Redesigning a minibinder against a bacterial GIY-YIG nuclease family protein

The starting design is a 75-residue helical minibinder that lays its third and fourth helices against an acidic face of a bacterial GIY-YIG nuclease family protein. All structures and outcomes here come from building and evaluating computer models, with nothing measured.

Target: MDRKEMIRQYKETPRPAGVFVVRHRPSGRSLLGSSPDAPAMLNRIRAQLRMRGHPNKELQRDWNGGGADQFDFEVVDLLDEFEGPDLDVAAELEELEAVWREELGVEGAASY

Starting binder: MELEEIKKLVEEFEKEGDVEKLREAIRIIRRMEAENPKYRKLRIVAERVYKNYRKGEKNKKLEILLKKLKELINQ

Predicted complex (target, then binder):
């Protein structure tokens, strides 16, 4: 398989859309969200925190104070790849995120 | 009427492990969603239960989703 065919197959692979969480173990606070590419979003958040440039000031403060080893970065759930080409991915992610936000209790004081 | 039928199918799935009952429930839910988008969450959760069950995963995620499915059916 040549390089162009490998790149084409890679681009045609569905993105891992889903729900993610960044959990601060000592405080019990979490940042929960969704993304069309949940692993990439977690990597972006981690990079932002390392560079002291994450927009959530409370999360950044906790990161600066306790360091990375106090945090868990996790993909919570993923959309099914058989949702179809006409699927409204944003609407699906919104509903899936709401389910996990409720079930994991990431609301109010427990949320960043 | 349709919610009662879905409830019975899910109960039979839980009791017997018959995944075809869950598939039948999902077909009904999809028809309900086509007529009323408020059933989208119900469909998403039911499909997540089915997918995790088919993978053979007996984990906390499946337990949480099944509990949520039952909550949504009873609303």
């Amino acid at each position: 398989m040549d390089r162009k065919e490998m790149i084409r197959q890679y681009k045609e692979t569905p993105r891992p859309a889903g729900v993610f969480v960044v959990r601060h173990r000592p405080s019990g606070r979490s940042l929960l969200g969704s993304s069309p590419d949940a692993p990439a979003m977690l990597n972006r958040i981690r990079a932002q925190l390392r560079m002291r440039g994450h927009p959530n000031k409370e999360l950044q403060r906790d990161w600066n104070g306790g360091g990375a080893d106090q945090f868990d970065f996790e993909v919570v759930d993923l959309l099914d790849e058989f949702e179809g080409p006409d699927l409204d991915v944003a609407a699906e992610l919104e509903e899936l995120e709401a389910v996990w936000r409720e079930e994991l209790g990431v609301e109010g004081a427990a949320s960043y | 009427m349709e919610l009662e039928e879905i409830k019975k199918l899910v109960e039979e799935f839980e009791k017997e492990g018959d995944v075809e009952k869950l598939r039948e429930a999902i077909r009904i839910i999809r028809r309900m969603e086509a007529e009323n988008p408020k059933y989208r969450k119900l469909r998403i959760v039911a499909e997540r239960v089915y997918k995790n069950y088919r993978k053979g995963e007996k984990n906390k995620k499946l337990e949480i989703l099944l509990k949520k499915l039952k909550e949504l059916i009873n609303q």

The site comprises a target helix running from Ala91 to Glu103, a strand carrying Asp77, and a loop around Asp80. Binder helix 3 meets the carboxylates mainly with arginines and lysines, while helix 4 covers the target's Val99 and Trp100. Each trial alters the binder and is compared with the baseline, the best design so far.

Trial 1. Lysine 41, which rests on the target's Glu95 and Val99, goes to arginine. Predicted affinity rises, and this becomes the baseline. Arg41 keeps that packing and adds a salt bridge to Glu95, probably helped by the reach of its guanidinium group.

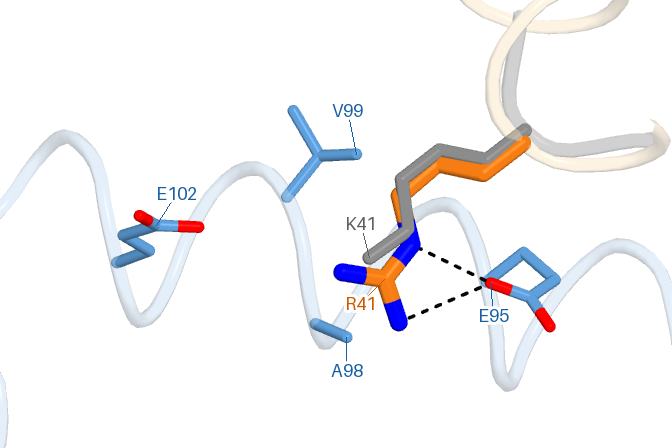
Lysine 41 (old side chain, gray) to arginine (new, orange), with target residues Glu95, Ala98, Val99 and Glu102 in blue. Only one of the repeated predictions is pictured each time, with dashes for its possible hydrogen bonds; the discussion ignores those that don't recur across predictions.

Trial 2. Helix 3 takes arginine 43 to glycine, arginine 48 to glutamate and lysine 51 to arginine. On the target, Arg43 pairs with Glu92, Arg48 with Asp77 and Asp80, and Lys51 with Asp80; Arg48 also hydrogen-bonds to the Leu78 backbone. The predicted loss is large, and the baseline stays. No reliable pose emerges. Removing positive charge and putting a carboxylate among aspartates are plausible causes.

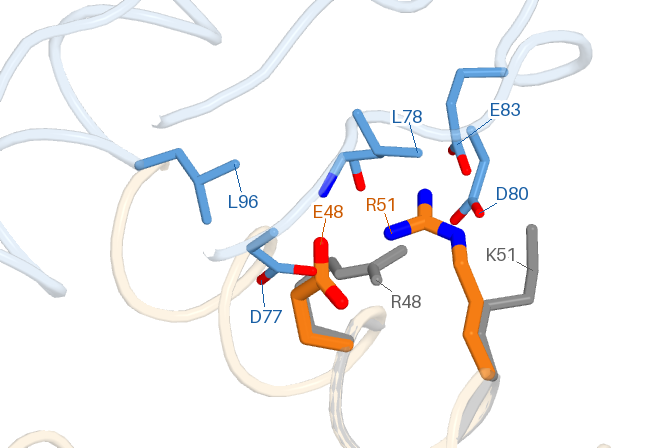
Arginine 48 to glutamate and lysine 51 to arginine, overlaid on the earlier pose near target Asp77, Leu78 and Asp80.

Trial 3. Arginine 43, partner of the target's Glu92, goes to glutamate alone. This is expected to hurt badly and is dropped. Glu43 finds no stable contact, presumably because a salt bridge has given way to repulsion.

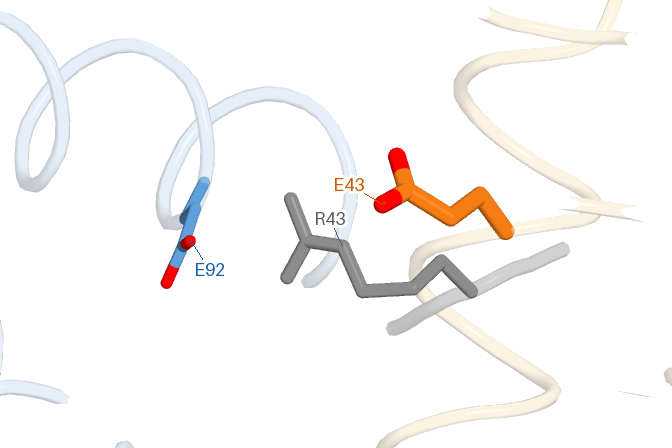
Arginine 43 to glutamate, beside target Glu92.

Trial 4. The changes are arginine 40 to methionine, isoleucine 44 to valine and lysine 51 to proline. Arg40 and Ile44 lie against the target's Glu92 and Glu95, with Arg40 bridging to Glu92, and Lys51 pairs with Asp80. The variant ranks lower and is set aside. Met40 adds packing on target Ala91 and Val44 reaches Leu96, but the bridges from positions 40 and 51 go, as does binder Lys61's to Asp77. Lost charge pairs or a proline in the helix could be responsible.

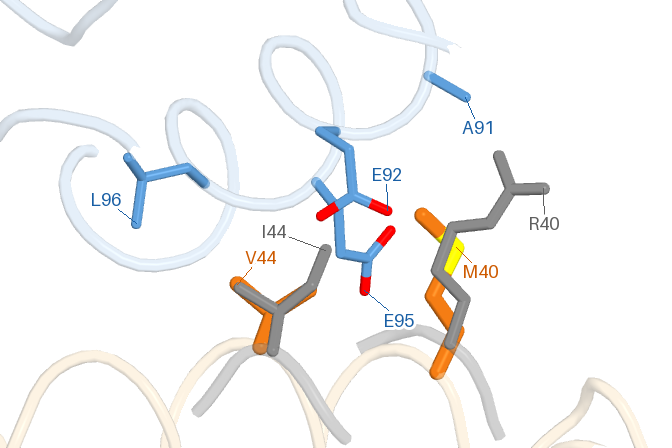
Arginine 40 to methionine and isoleucine 44 to valine, with target Ala91, Glu92, Glu95 and Leu96.

Trial 5. Arginine 43 goes to lysine, retaining the charge opposite the target's Glu92. Predicted affinity falls, so arginine stays. Lys43 still makes the bridge, but binder Arg40 loses its own to Glu92, suggesting that side-chain geometry matters as well as charge.

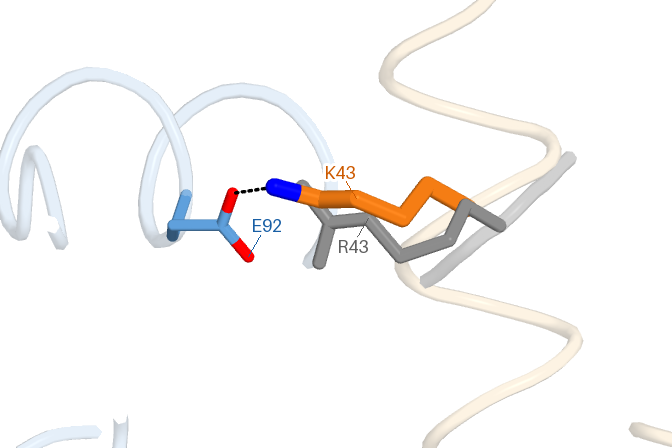
Arginine 43 to lysine, beside target Glu92.

Trial 6. Arginine 41 goes to glutamate and glutamate 71 to aspartate. Arg41 contacts the target's Glu95 and Val99, while Glu71 sits near the like charges of Glu102 and Glu103. The pair is predicted to diminish binding sharply and is discarded. The binder cannot be placed with confidence; charge reversal beside Glu95 is the likelier culprit.

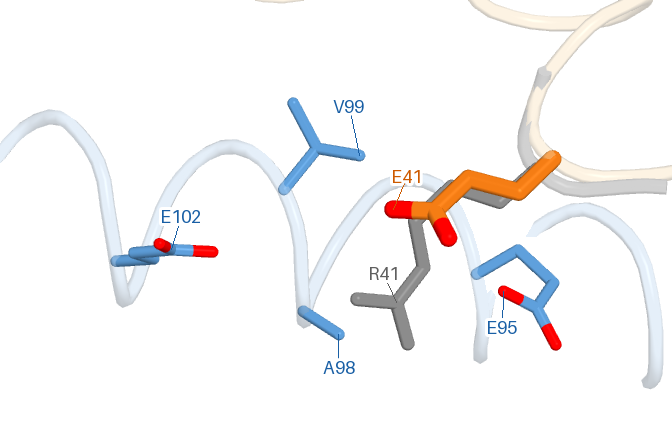
Arginine 41 to glutamate, with target Glu95, Val99 and Glu102.

Trial 7. Arginine 43 goes to leucine and leucine 65 to tyrosine, at positions touching the target's Glu92 and Trp100 respectively. Predicted affinity is about level, and the baseline stands. Leu43 makes no lasting contact, and Arg40 also loses its Glu92 bridge. Tyr65, however, hydrogen-bonds to target Asp77 and Trp100 and extends its packing to Leu96. A gain there may offset a loss at Glu92.

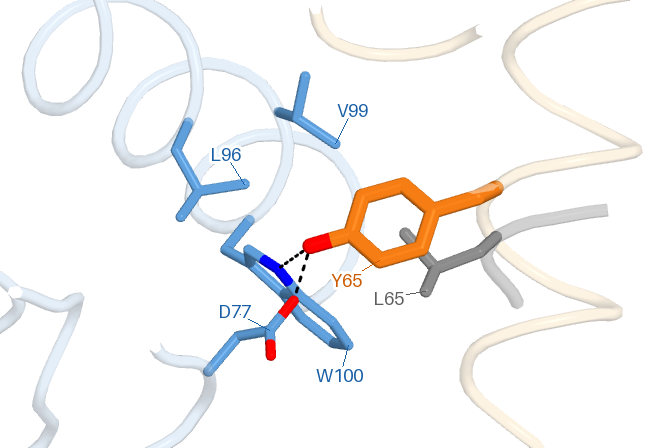
Leucine 65 to tyrosine, among target Asp77, Leu96, Val99 and Trp100.

Trial 8. Glutamate 47, on helix 3 with no persistent target contact, goes to lysine. The ranking hardly moves, and the change is not kept. Lys47 bridges to the target's Asp80, but an exposed ion pair may barely repay the cost of shedding water.

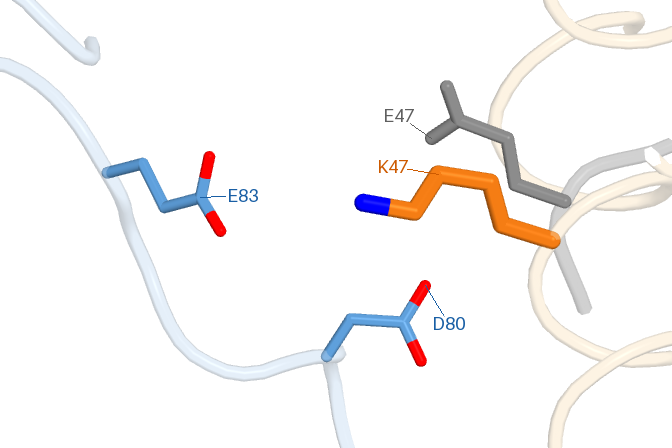
Glutamate 47 to lysine, near target Asp80 and Glu83.

Trial 9. Arginine 30 goes to asparagine, arginine 40 to histidine and valine 45 to tyrosine. Arg30 has no regular partner, Arg40 contacts the target's Glu92 and Glu95, and Val45 touches Val99. Predicted affinity drops steeply, leaving the baseline in place. With no dependable pose, reduced positive charge and crowding by the tyrosine are only possibilities.

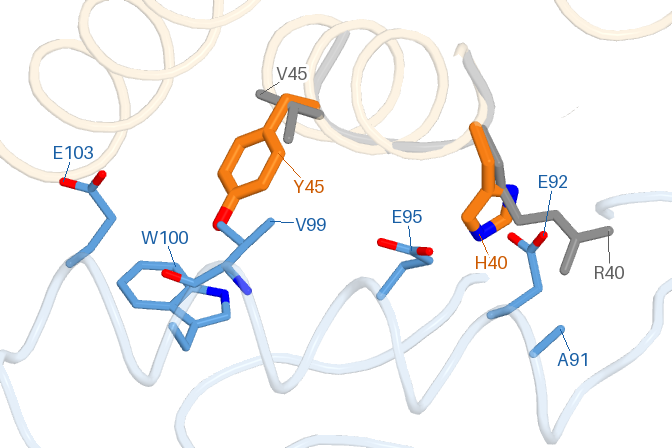
Arginine 40 to histidine and valine 45 to tyrosine, superposed on the earlier pose with target Glu92, Glu95 and Val99.

Trial 10. Arginine 41, on the target's Glu95 and Val99, and lysine 51, on Asp80, each go to tyrosine. The result is a large predicted loss, and neither is retained. The pose is uncertain, but neutral rings would be poor substitutes for salt bridges.

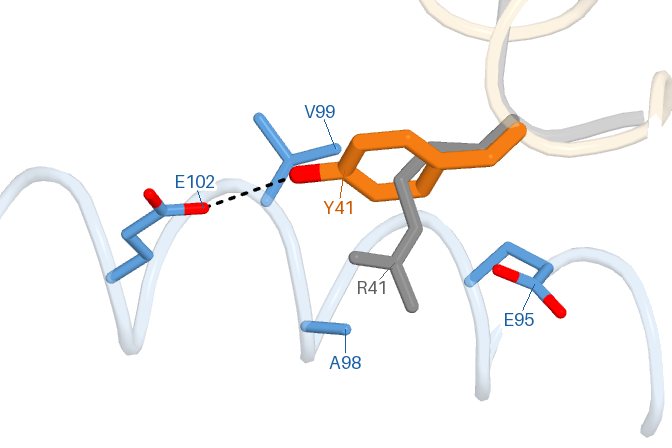
Arginine 41 to tyrosine, with target Glu95, Val99 and Glu102.

Trial 11. Arginine 43 goes to glutamate and lysine 61 to glutamine. Arg43 pairs with the target's Glu92; Lys61 pairs with Asp77 and leans on Trp100. This ranks far lower and is dropped. Gln61 hydrogen-bonds to target Glu74 and lies against Val76 and Trp100, while Glu43 is again unpartnered. Glu43 alone carries a large predicted loss, so the glutamine's effect is unclear.

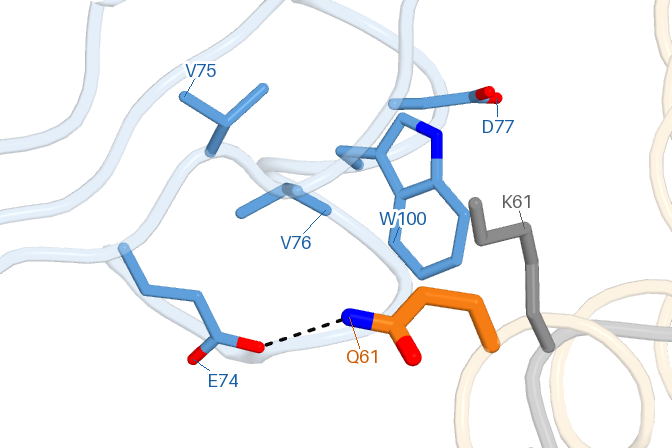
Lysine 61 to glutamine, with target Glu74, Val76, Asp77 and Trp100.

Trial 12. Arginine 41 goes to glutamine, arginine 43 to histidine and lysine 67 to glutamate. The arginines bridge to the target's Glu95 and Glu92, and Lys67 grazes Glu103. The set is expected to hurt severely and is not adopted. No convincing pose forms, perhaps because every change makes the binder less positive against an acidic surface.

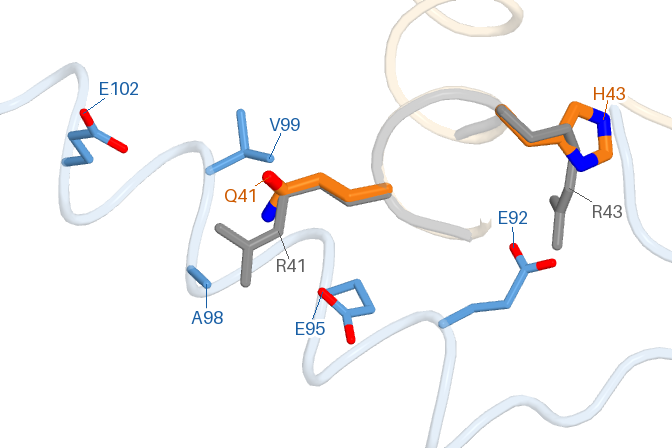
Arginine 41 to glutamine and arginine 43 to histidine, near target Glu92, Glu95 and Val99.

Trial 13. Glutamate 47 goes to lysine, isoleucine 64 to methionine and leucine 65 to tyrosine. Glu47 has no settled contact, Ile64 touches the target's Trp100 and Glu103, and Leu65 touches Trp100. Together they are predicted to boost binding, and all enter the baseline. Lys47 bridges to target Asp80 and Glu83, Met64 spreads onto Val99, and Tyr65 again hydrogen-bonds to Asp77 and Trp100 while meeting Leu96. Fuller coverage around Trp100 probably contributes, though no single change can be credited.

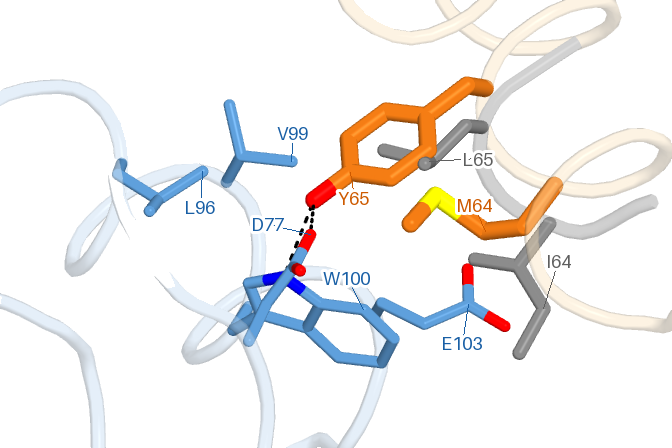
Leucine 65 to tyrosine and isoleucine 64 to methionine, with target Asp77, Leu96, Val99, Trp100 and Glu103.

Trial 14. Arginine 23 goes to isoleucine and arginine 48 to glutamine. Arg23, on helix 2, has no consistent target contact; Arg48 bridges to the target's Asp77, bonds to the Leu78 backbone and touches Leu79 and Leu96. Predicted affinity falls, and the baseline holds. Gln48 keeps only the backbone bond, although binder Lys51 now reaches Asp77 and Leu78. Ile23 remains unengaged, but losing either arginine could matter.

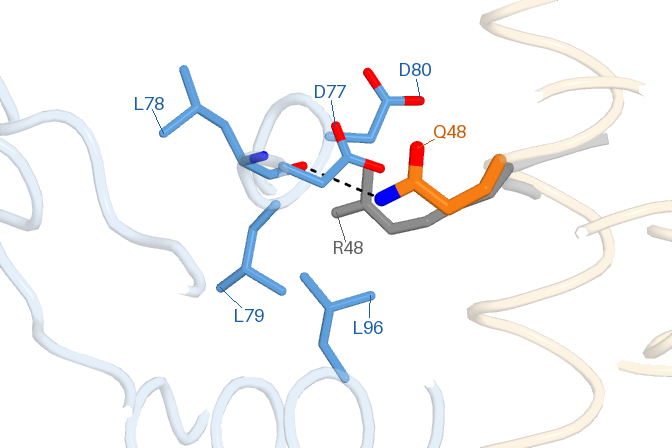
Arginine 48 to glutamine, with target Asp77, Leu78, Leu79 and Leu96.

Trial 15. Lysine 51 goes to methionine, tyrosine 65 to phenylalanine and lysine 68 to arginine. Lys51 brushes the target's Leu78 and Asp80, Tyr65 hydrogen-bonds to Asp77 and Trp100, and Lys68 pairs with Glu102. The variant ranks much lower and is discarded. Arg68 adds a bridge to target Glu103, and Met51 only skims Asp80. Phe65 still covers Leu96 and Trp100 but loses the hydrogen bonds, so the missing hydroxyl is a suspect, alongside the charge lost at 51.

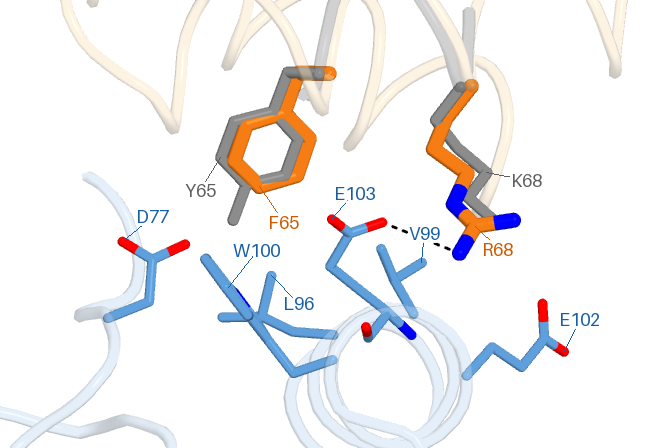
Tyrosine 65 to phenylalanine and lysine 68 to arginine, with target Asp77, Trp100, Glu102 and Glu103.

Trial 16. Isoleucine 44, against the target's Glu92 and Glu95, goes to valine, and arginine 48, on Asp77, Leu78, Leu79 and Leu96, goes to glutamine. The pair is expected to help and becomes the baseline. Val44 adds target Leu96, and Gln48 hydrogen-bonds to Asp77 and the Leu78 and Asp80 backbones. Binder Arg23 and Ile26 now reach target Phe82, with Arg23 also bridging to Glu83, although the Arg40–Glu92 and Lys47–Glu83 bridges go. The smaller side chains may let helix 2 approach the loop. Each appeared earlier in a lower-ranked variant, so context seems important, including the Arg23 absent from trial 14.

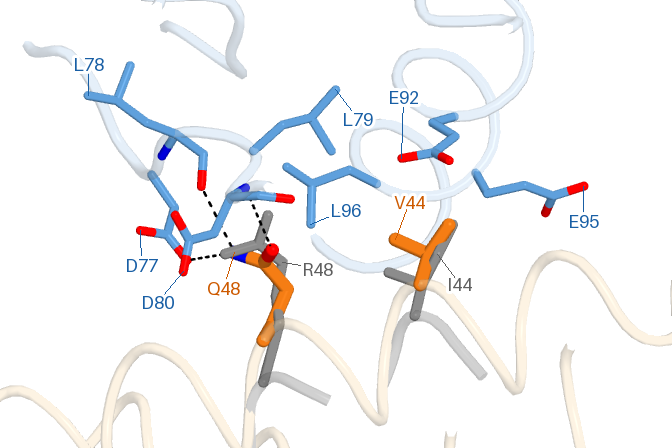
Arginine 48 to glutamine and isoleucine 44 to valine, with target Asp77, Leu78, Asp80, Glu92, Glu95 and Leu96.

Trial 17. Lysine 47 goes back to glutamate. The lysine now bridges to the target's Asp86 and Glu92, bonds to the Asp80 backbone and rests on Phe82. A large predicted loss follows, so lysine stays. Glu47 faces the like charge of Glu92, and binder Arg23 and Ile26 lose the loop. A charge that made little difference in trial 8 apparently matters once the loop is engaged.

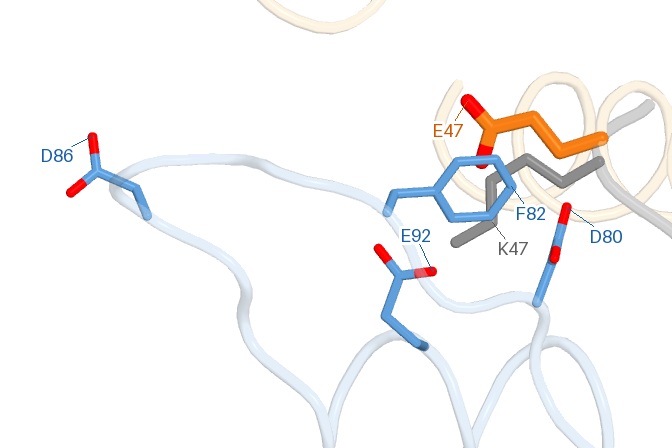
Lysine 47 to glutamate, with target Asp80, Phe82, Asp86 and Glu92.

Trial 18. Leucine 66, on helix 4 without a stable target contact, goes to isoleucine. Predicted affinity is essentially unchanged, and the baseline remains. Ile66 is likewise unengaged, which probably explains this, although binder Gln48 loses its bond to the target's Asp80 backbone.

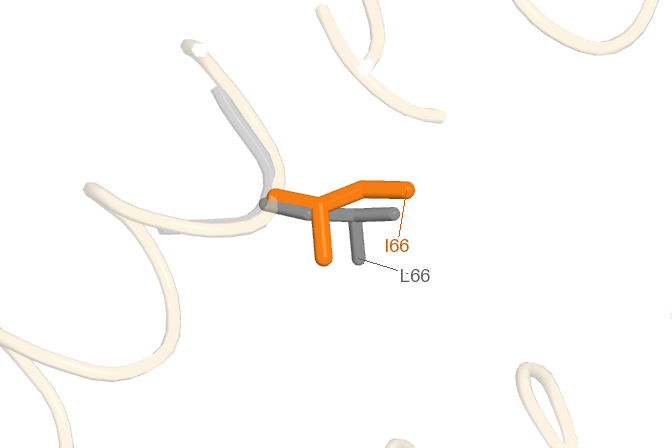
Leucine 66 to isoleucine, with no target residue near enough to draw.

The best design is that of trial 16, carrying Arg41, Val44, Lys47, Gln48, Met64 and Tyr65. It ranks far above the start, and its interface is predicted with confidence.

Final binder: MELEEIKKLVEEFEKEGDVEKLREAIRIIRRMEAENPKYRRLRVVAKQVYKNYRKGEKNKKLEMYLKKLKELINQ

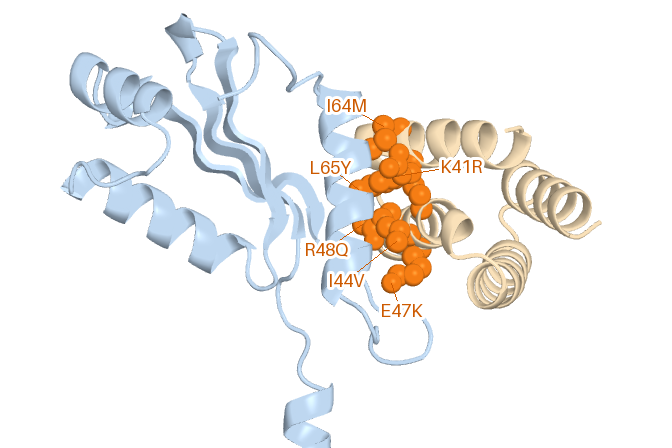
The final complex, with the target pale blue, the binder pale orange and side chains differing from the start as orange spheres.

The predictions favor positive charge aimed at this target's carboxylates: binder Arg41 at Glu95 and Glu102, Arg43 at Glu92, and Lys47 between Asp86 and Glu92. Arginine ranks above lysine at both 41 and 43. Binder Lys51 and Lys61 also pair with target Asp77, and Lys68 with Glu102, though none is tested alone.

Around the target's Leu96, Val99 and Trp100, the favored combination is a flexible hydrophobic Met64 with a hydrogen-bonding aromatic Tyr65. Compact Val44 and polar Gln48 are favored together, in a pose where the binder's helix 2 meets target Phe82 through Arg23 and Ile26, and Glu83 through Arg23, Arg27 and Arg30. The models argue most clearly against glutamate at binder position 43 or, with the loop engaged, 47, and more broadly against removing several positive charges from this face at once.